The target is mL53, a protein of the mitochondrial ribosome's large subunit, here from Chytridiomycetes fungi. The site of interest spans a helical surface and the strands and loops beside it.

The target sequence, which may be a single domain: MLKFIDRIVVNFAPLNPASRSARAFLQRLVTDGNRQSNPKCNVVINMSDKVGKPTIEVLYTNKQALKLDTETLTAAEIAKDVNRLSKRLQLEEDIAQSG

The starting antibody Fv: VH: QVQLQQPGAEVVKPGASVRLSCKASGYYFAYFFMNWVKQRPGQGLEWIGNIFPFNGYTNHNEKFKSKATLTADTSSSTAYMQLSSLTSDDSAVYYCARILIDYDALAYWGQGTTLTVSS VL: DVQMTQSPASLSVSVGETVTITCRASENVDNDLAWYQQKQGKSPQLLVYAASNLEAGVPSRFSGSGSGTQYSLKINSLQSEDFGSYYCQHYLYYPPTFGSGTKLEIK

The predicted pose of the binder on its target:
């Protein structure tokens, strides 16, 4: 989810089969549910034949960064990895509000 | 509820150009390749090319590279294909089609535009 | 370009029969293969993607199989609504290419 994300950068070469999962992640990311969770999240798409290895780069609201080499990951695995820190940040928020 | 809307028919004279349209709804138009496919009567299906509307990136079947020009207007969610220097060989049904999310199989099709090139 | 050789070109069958349509690619397409149904006067409809995955809403009597260069579409217990034309397509390399089609007619 995008709640705790300031920016996602998706880098892929569209004709490279290894880029398929990064493209699919982008397509899942732009569904109504994800966009509604943080309309201010900056989604940057770098689509070029010059991109060698596809990557996803995430900047979270706490300024932590994640970079994924997505060549060997499915779109679901990419989403799981991106969500791992978001879930931790959600837990920290929930604890702070209950105290 | 992905929908692709195409005009049913176009009649044009040889040597002219035509611009075929495909209006999309029910999804985020800019982030999915839009594909174009030709079908002549009694002949099979031929992939013409596709466009990524976000940035206008295109791929063409080499056979159609000089014949077809692909564009997209994200503000109207409409893809266009211009066919130039029309001949009788261009008379066909032309489909627009969108891929699945995880696979490049063509899951959503317009109803097709029947192009007739007639003197 | 990858050539897709589809057989048979036409088939006349009765309701309730089992039909198999085959598709051979001129090179490995690594299961990036789709099957489409097209009824007279209508757009193609996706039946199978990734060689063996059924598209949503497609009846379970349809199944896809194969790998490498050899792929098949099977229709168990044919229904009257199944007649029409069937096309295979690879989508591994550009350009994606289609088989020449199989016309399935009711006997």
């Amino acid at each position: 989810m995008l709640k705790f994300i300031d920016r996602i950068v998706v880098n892929f070469a569209p004709l490279n089969p290894a880029s398929r999962s990064a493209r699919a992640f982008l397509q899942r990311l732009v569904t109504d549910g994800n966009r509604q969770s943080n309309p201010k999240c900056n989604v940057v798409i770098n689509m070029s034949d010059k991109v060698g290895k596809p990557t996803i780069e995430v900047l979270y609201t706490n300024k932590q960064a994640l970079k994924l080499d997505t060549e060997t990951l499915t779109a679901a695995e990419i989403a799981k990895d991106v969500n791992r820190l978001s879930k931790r940040l959600q837990l920290e928020e929930d604890i702070a509000q209950s105290g | 509820q992905v929908q692709l809307q195409q005009p049913g028919a176009e009649v044009v004279k040889p040597g002219a150009s035509v611009r075929l349209s495909c209006k999309a709804s029910g999804y985020y138009f800019a982030y999915f390749f839009m594909n174009w496919v030709k079908q002549r009567p009694g002949q099979g299906l031929e992939w013409i090319g596709n466009i990524f509307p976000f940035n206008g990136y295109t791929n063409h079947n080499e056979k159609f590279k000089s014949k077809a020009t692909l564009t997209a207007d994200t503000s109207s969610s409409t893809a266009y294909m211009q066919l130039s220097s029309l001949t009788s060989d261009d008379s066909a049904v032309y489909y627009c089609a969108r891929i699945l999310i995880d696979y490049d199989a063509l899951a959503y099709w317009g109803q097709g535009t029947t192009l007739t090139v007639s003197s | 370009d990858v050539q897709m050789t589809q057989s048979p070109a036409s088939l006349s069958v009765s309701v309730g029969e089992t039909v198999t349509i085959t598709c051979r690619a001129s090179e490995n397409v690594d299961n990036d293969l789709a099957w489409y149904q097209q009824k007279q006067g209508k757009s193609p409809q996706l039946l199978v993607y990734a060689a063996s995955n059924l598209e949503a809403g497609v009846p379970s009597r349809f199944s896809g199989s194969g790998s490498g260069t050899q792929y098949s579409l099977k229709i168990n217990s044919l229904q009257s609504e199944d007649f029409g034309s069937y096309y295979c397509q690879h989508y591994l390399y550009y350009p994606p290419t289609f088989g020449s089609g199989t016309k399935l007619e009711i006997k």

Antibody residues carry H: for heavy or L: for light and are numbered sequentially along each chain; target residues have no prefix. All structures and outcomes here are model predictions, untested by experiment. Each step mutates the best design so far, the incumbent. The first incumbent is the starting Fv, which has no reliable placement on the target.

## Step 1: Methionine in CDR-H2

Does H:F52M help? It is predicted to bind worse and is dropped. Neither the aromatic ring nor the flexible methionine yields a dependable pose, so contacts cannot explain the difference.

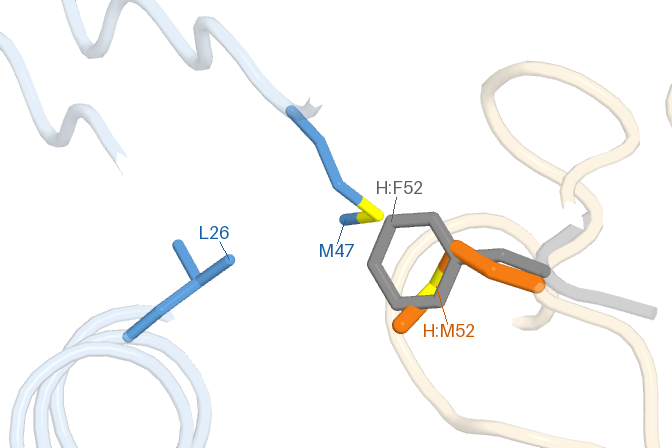
H:F52M near target Leu26 and Met47, with the old side chain gray, the new one orange and target residues blue. Dashes in these pictures mark polar contacts in a single prediction; the text counts only contacts that most of the models share.

## Step 2: A longer acid

What does H:D102E do? It brings a predicted gain and becomes the incumbent. A defined pose emerges, with H:Glu102 of CDR-H3 against Ala24. The extra methylene may help the side chain reach this helix.

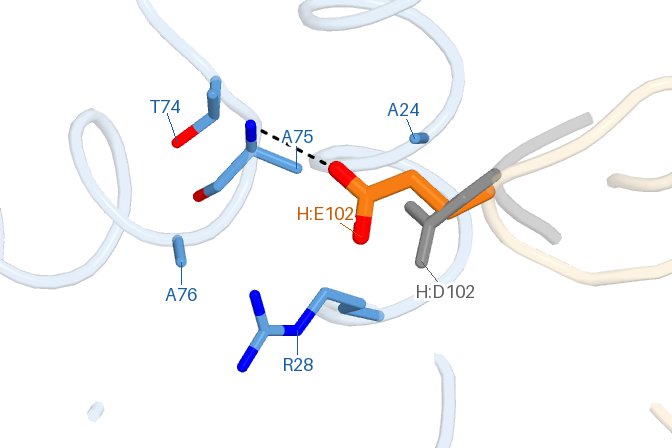
H:D102E beside target Ala24, Arg28 and Ala75.

## Step 3: Leucine in CDR-H1

How does H:Y31L fare? The predicted loss is large. H:Tyr31 rests on Val30 and Ile45 and hydrogen-bonds to Gln27 through its backbone, whereas the variant has no settled pose. In this background, leucine may fill too little space.

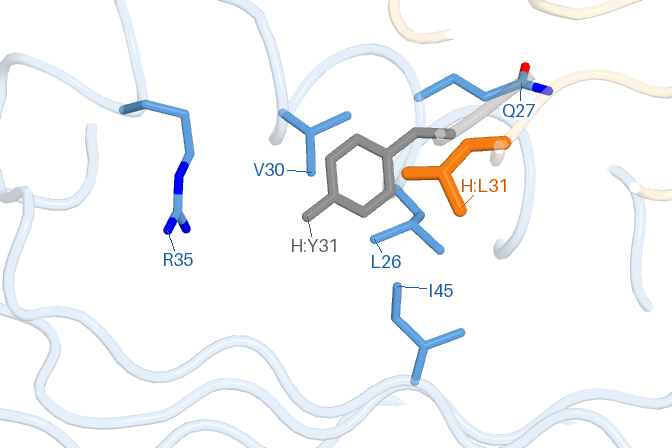
H:Y31L with target Leu26, Gln27, Val30 and Ile45.

## Step 4: A ring at the rim

What about H:N55Y? It is predicted to bind far worse. H:Asn55 only grazes Met47, and with tyrosine the placement becomes uncertain. The ring may be too bulky, or the loop may need asparagine's ease in forming turns.

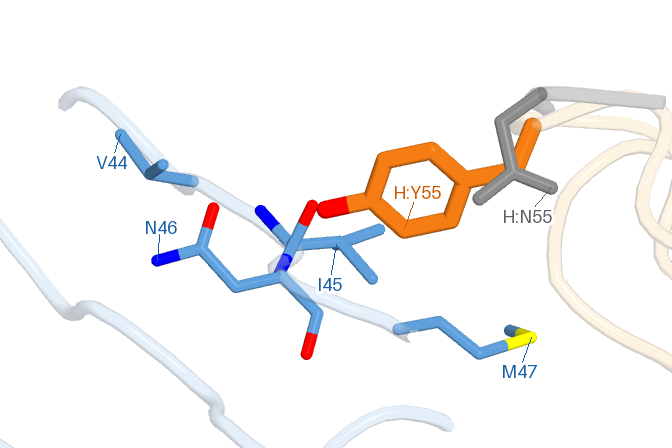
H:N55Y laid onto the earlier pose, near target Ile45, Asn46 and Met47.

## Step 5: Adjacent tyrosines

What if H:F54Y accompanies H:N55Y? The pair gives a large predicted loss. H:Phe54 lies against Ile45 in the incumbent, but the variant has no clear pose. Given step 4, H:N55Y could be enough to explain this.

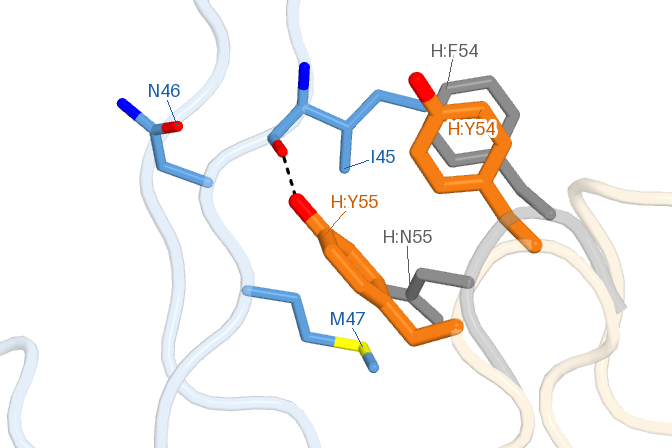
H:F54Y and H:N55Y beside target Ile45, Asn46 and Met47.

## Step 6: Hydroxyls and a charge

How do H:Y28F, H:Y31F and L:D30K work together? They are predicted to bind far worse. H:Tyr28 normally meets Val30 and Thr31, H:Tyr31 meets Val30 and Ile45, and L:Asp30 has no lasting target contact. Removing the hydroxyls while reversing the charge unsettles the pose, with no single cause identifiable.

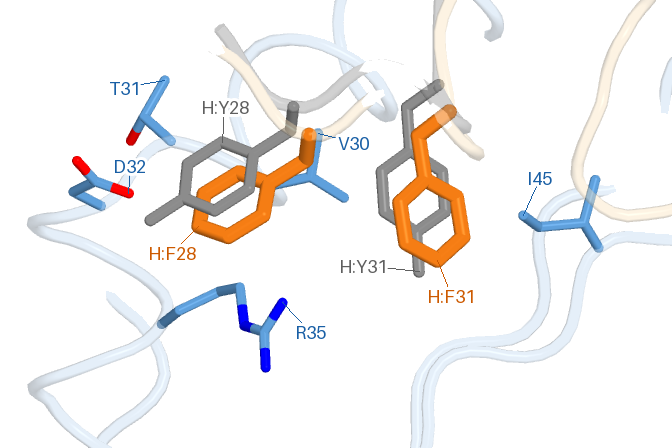
H:Y28F and H:Y31F near target Val30, Thr31 and Ile45.

## Step 7: Redistributing bulk

What happens when H:Y31L comes with H:F32W and L:V29I? The predicted gain is large, and all three carry forward.

H:Leu31 keeps the tyrosine's contacts and adds Leu26, a good chemical match for an aliphatic side chain. H:Trp32 sits on Gln27 as phenylalanine does, while L:Ile29, like the valine, makes no steady contact. Elsewhere, H:Tyr28 trades Thr31 for Arg35, and H:Glu102 picks up Ser21 and Ala75.

Since H:Y31L alone does poorly, context matters. Perhaps the larger tryptophan compensates for its smaller neighbor, though L:V29I may also contribute.

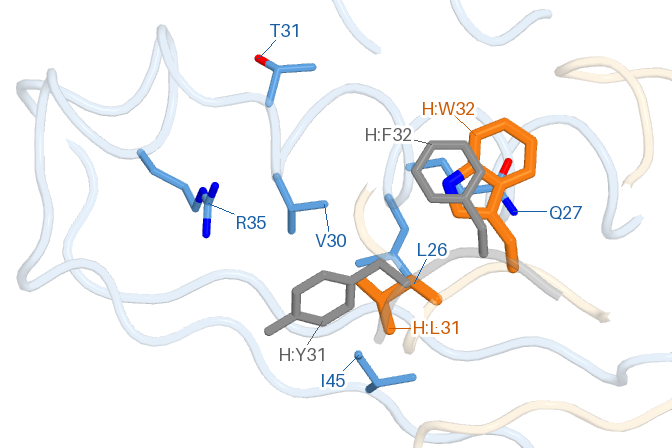
H:Y31L and H:F32W with target Leu26, Gln27, Val30 and Ile45.

## Step 8: A hydroxyl in CDR-H2

Does H:F54Y matter by itself? Predicted binding is about the same, so the incumbent stays. Either ring lies against Ile45, suggesting that the hydroxyl adds little. The contacts of H:Tyr28 with Arg35 and H:Asn59 with Leu15 disappear at no evident net cost.

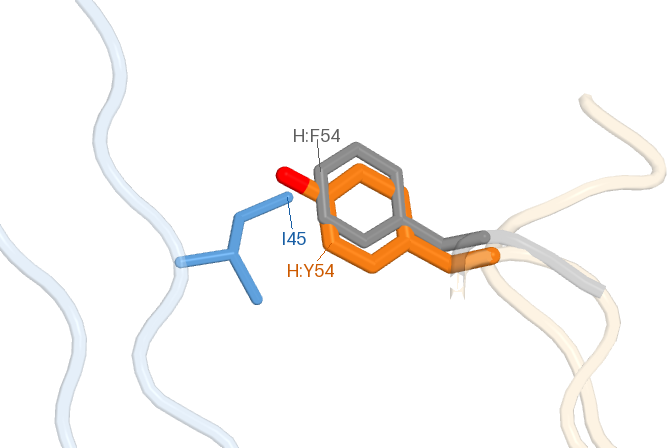
H:F54Y beside target Ile45.

## Step 9: Tyrosine plus lysine

And H:F54Y together with L:D30K? This pair is predicted to bind better and becomes the incumbent. H:Tyr54 retains Ile45, and neither L:Asp30 nor L:Lys30 steadily touches the target. Comparison with step 8 points to the lysine, at least alongside H:Tyr54, but the contacts do not show why.

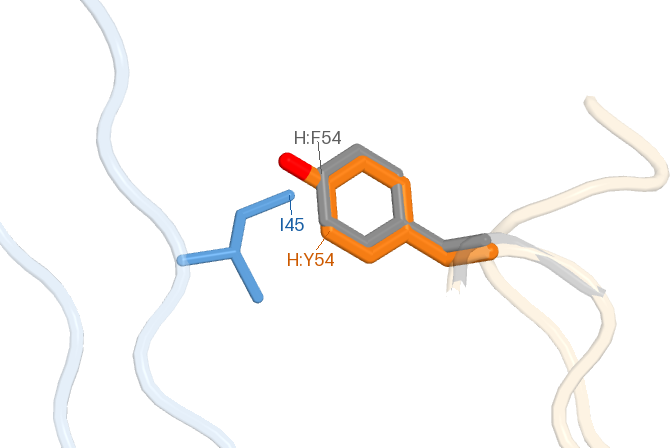
The H:F54Y mutation next to target Ile45.

## Step 10: Charges across three loops

What comes of H:Y57R, H:E102A and L:Y94D? A large predicted loss. In the incumbent, H:Tyr57 covers Pro14, Met47 and Asp49 and hydrogen-bonds to Asp49. H:Glu102 hydrogen-bonds to the Ala75 backbone, and L:Tyr94 leans on Leu15. The variant has no reliable pose, and any of the replacements could be responsible.

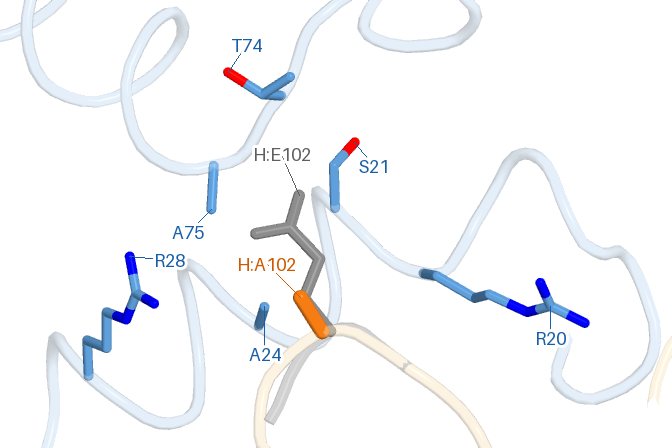
H:E102A laid onto the earlier pose, near target Ser21, Ala24 and Ala75.

## Step 11: The rim in a new background

Does H:N55Y behave differently now? No, it is again predicted to bind far worse, and the pose becomes uncertain. H:Asn55 still only brushes Met47, a reminder that a light contact need not mean room for a ring.

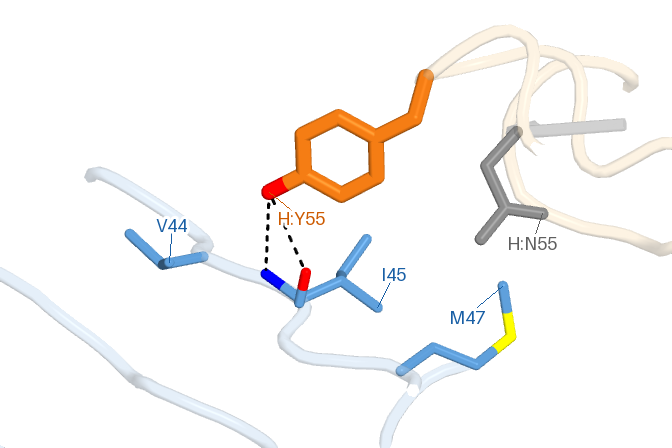
H:N55Y near target Val44, Ile45 and Met47.

## Step 12: An amide in CDR-H3

What is the effect of H:D104N? It causes a large predicted loss. H:Asp104 forms salt bridges with Arg20 and Arg23, and the asparagine variant cannot be placed with confidence. Because the shape hardly changes, the negative charge is probably what counts.

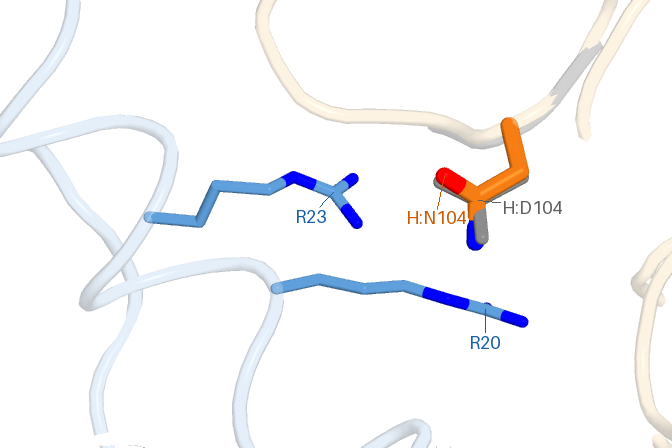
H:D104N laid onto the earlier pose, with target Arg20 and Arg23.

## Step 13: Methionine and histidine

Do H:L31M and L:Y94H shift the balance? Predicted binding is essentially unchanged, and neither is kept. H:Met31 reproduces the leucine's contacts, and L:His94 still meets Leu15. H:Phe33 gains Met47 and H:Phe52 gains Ile45, while packing loosens between H:Tyr57 and Asp49 and between H:Asp104 and Arg20. These shifts may cancel out.

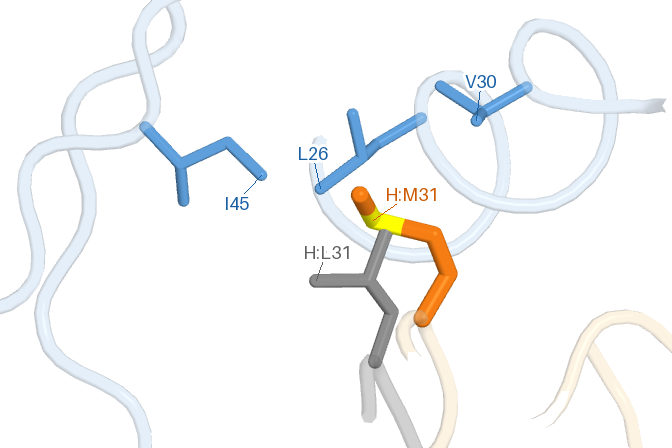
H:L31M among target Leu26, Val30 and Ile45.

## Step 14: Size and charge

How do H:Y57V, H:D104Q and L:L92Y fare? The trio is predicted to bind far worse, with no clear pose. It removes the ring over Pro14 and Met47, neutralizes the acid facing the arginines, and enlarges L:Leu92, which rests on Pro17. Step 12 makes the lost charge a suspect, though nothing here isolates it.

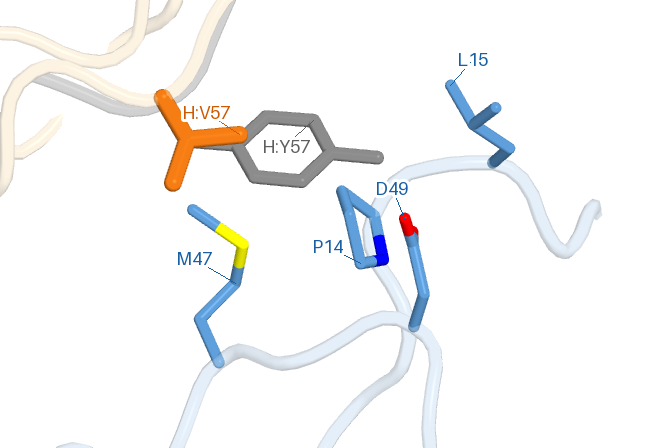
H:Y57V laid onto the earlier pose, near target Pro14, Met47 and Asp49.

## Step 15: Smaller residues in CDR-H2

What follows from H:F52L, H:N55S and H:Y57N? The result is a large predicted loss. All three original residues touch Met47, H:Asn55 only faintly, and the variant lacks a dependable placement. Shrinking them together plausibly leaves that hydrophobic patch poorly covered.

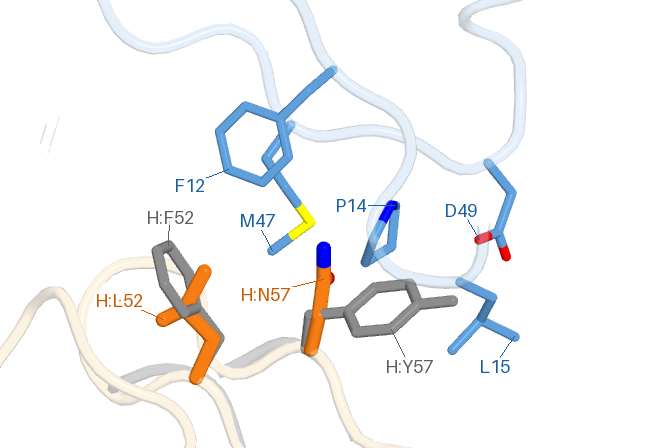
H:F52L and H:Y57N laid onto the earlier pose, near target Pro14, Met47 and Asp49.

## Step 16: An amide in CDR-L1

Does L:D32N make a difference? Yes, it is predicted to bind far worse. The pose survives, but the salt bridge from L:Asp32 to Arg20 becomes a hydrogen bond. H:Glu102 also loses its packing against Ala75, as does H:Asp104 against Arg20. A neutral partner seems insufficient for this arginine.

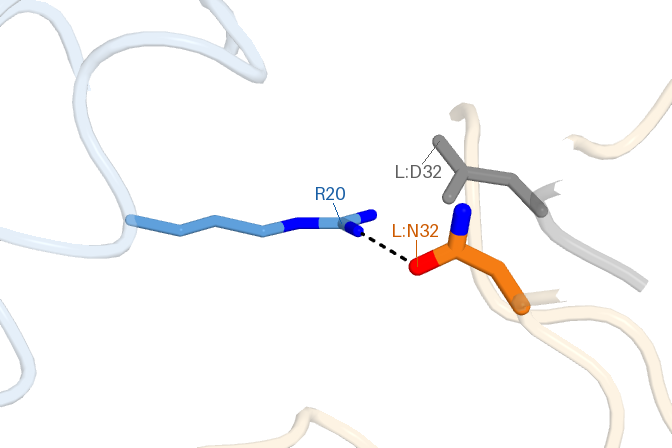
L:D32N beside target Arg20.

## Step 17: Exchanging aromatics

What do H:W32K, H:F52I and H:Y57V do? Together they produce a large predicted loss. The rings that meet Gln27, Met47 and Pro14 are replaced, and no reliable pose remains. As in step 15, broad aromatic surfaces may be hard to substitute, although the individual effects are unresolved.

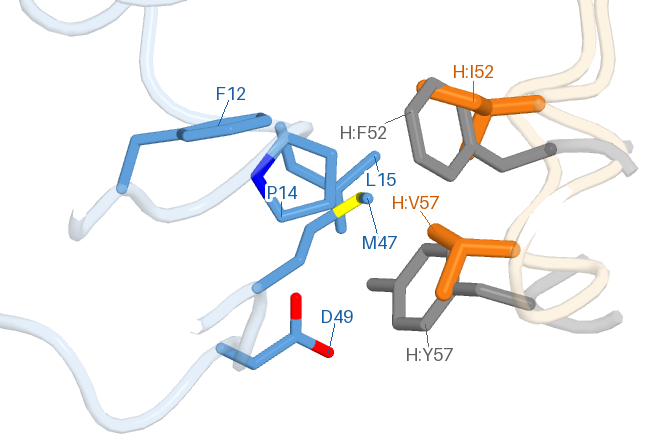
H:F52I and H:Y57V near target Pro14, Met47 and Asp49.

## What the predictions favor

The best design is the incumbent from step 9, predicted to bind far better than the start, with moderate confidence in its modelled interface. It carries H:Y31L, H:F32W, H:F54Y, H:D102E, L:V29I and L:D30K.

Its sequence: VH: QVQLQQPGAEVVKPGASVRLSCKASGYYFALWFMNWVKQRPGQGLEWIGNIFPYNGYTNHNEKFKSKATLTADTSSSTAYMQLSSLTSDDSAVYYCARILIEYDALAYWGQGTTLTVSS VL: DVQMTQSPASLSVSVGETVTITCRASENIKNDLAWYQQKQGKSPQLLVYAASNLEAGVPSRFSGSGSGTQYSLKINSLQSEDFGSYYCQHYLYYPPTFGSGTKLEIK

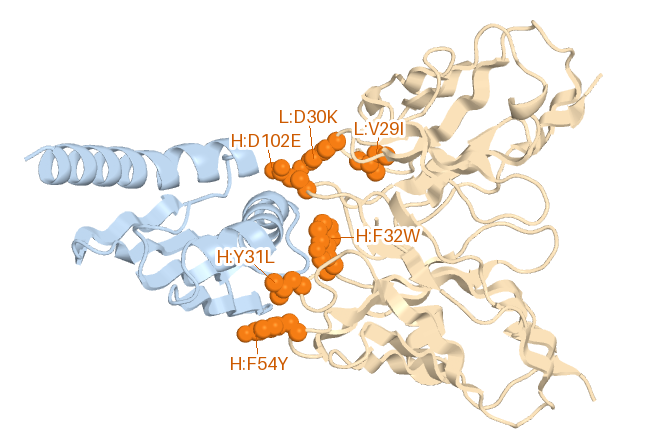
The final complex, with the target pale blue, the binder pale orange and side chains that differ from the start as orange spheres.

The clearest preference is for negative charge around Arg20 and Arg23, supplied by H:Asp104 and, for Arg20, by L:Asp32. Nearby, the predictions favor the longer acid H:Glu102 against Ser21, Ala24 and Ala75.

The patch of Leu26, Val30 and Ile45 suits H:Leu31 when H:Trp32 and L:Ile29 accompany it, and methionine appears tolerated there. The surface formed by Pro14, Ile45 and Met47 seems to prefer aromatics: H:Phe52, H:Tyr57 and either H:Phe54 or H:Tyr54, though the evidence for H:Tyr57 comes only from combined mutations. L:Lys30 is favored without a direct contact.

The predictions argue against neutralizing the acids that face Arg20, replacing H:Asn55 with tyrosine, or stripping several rings from the interface at once.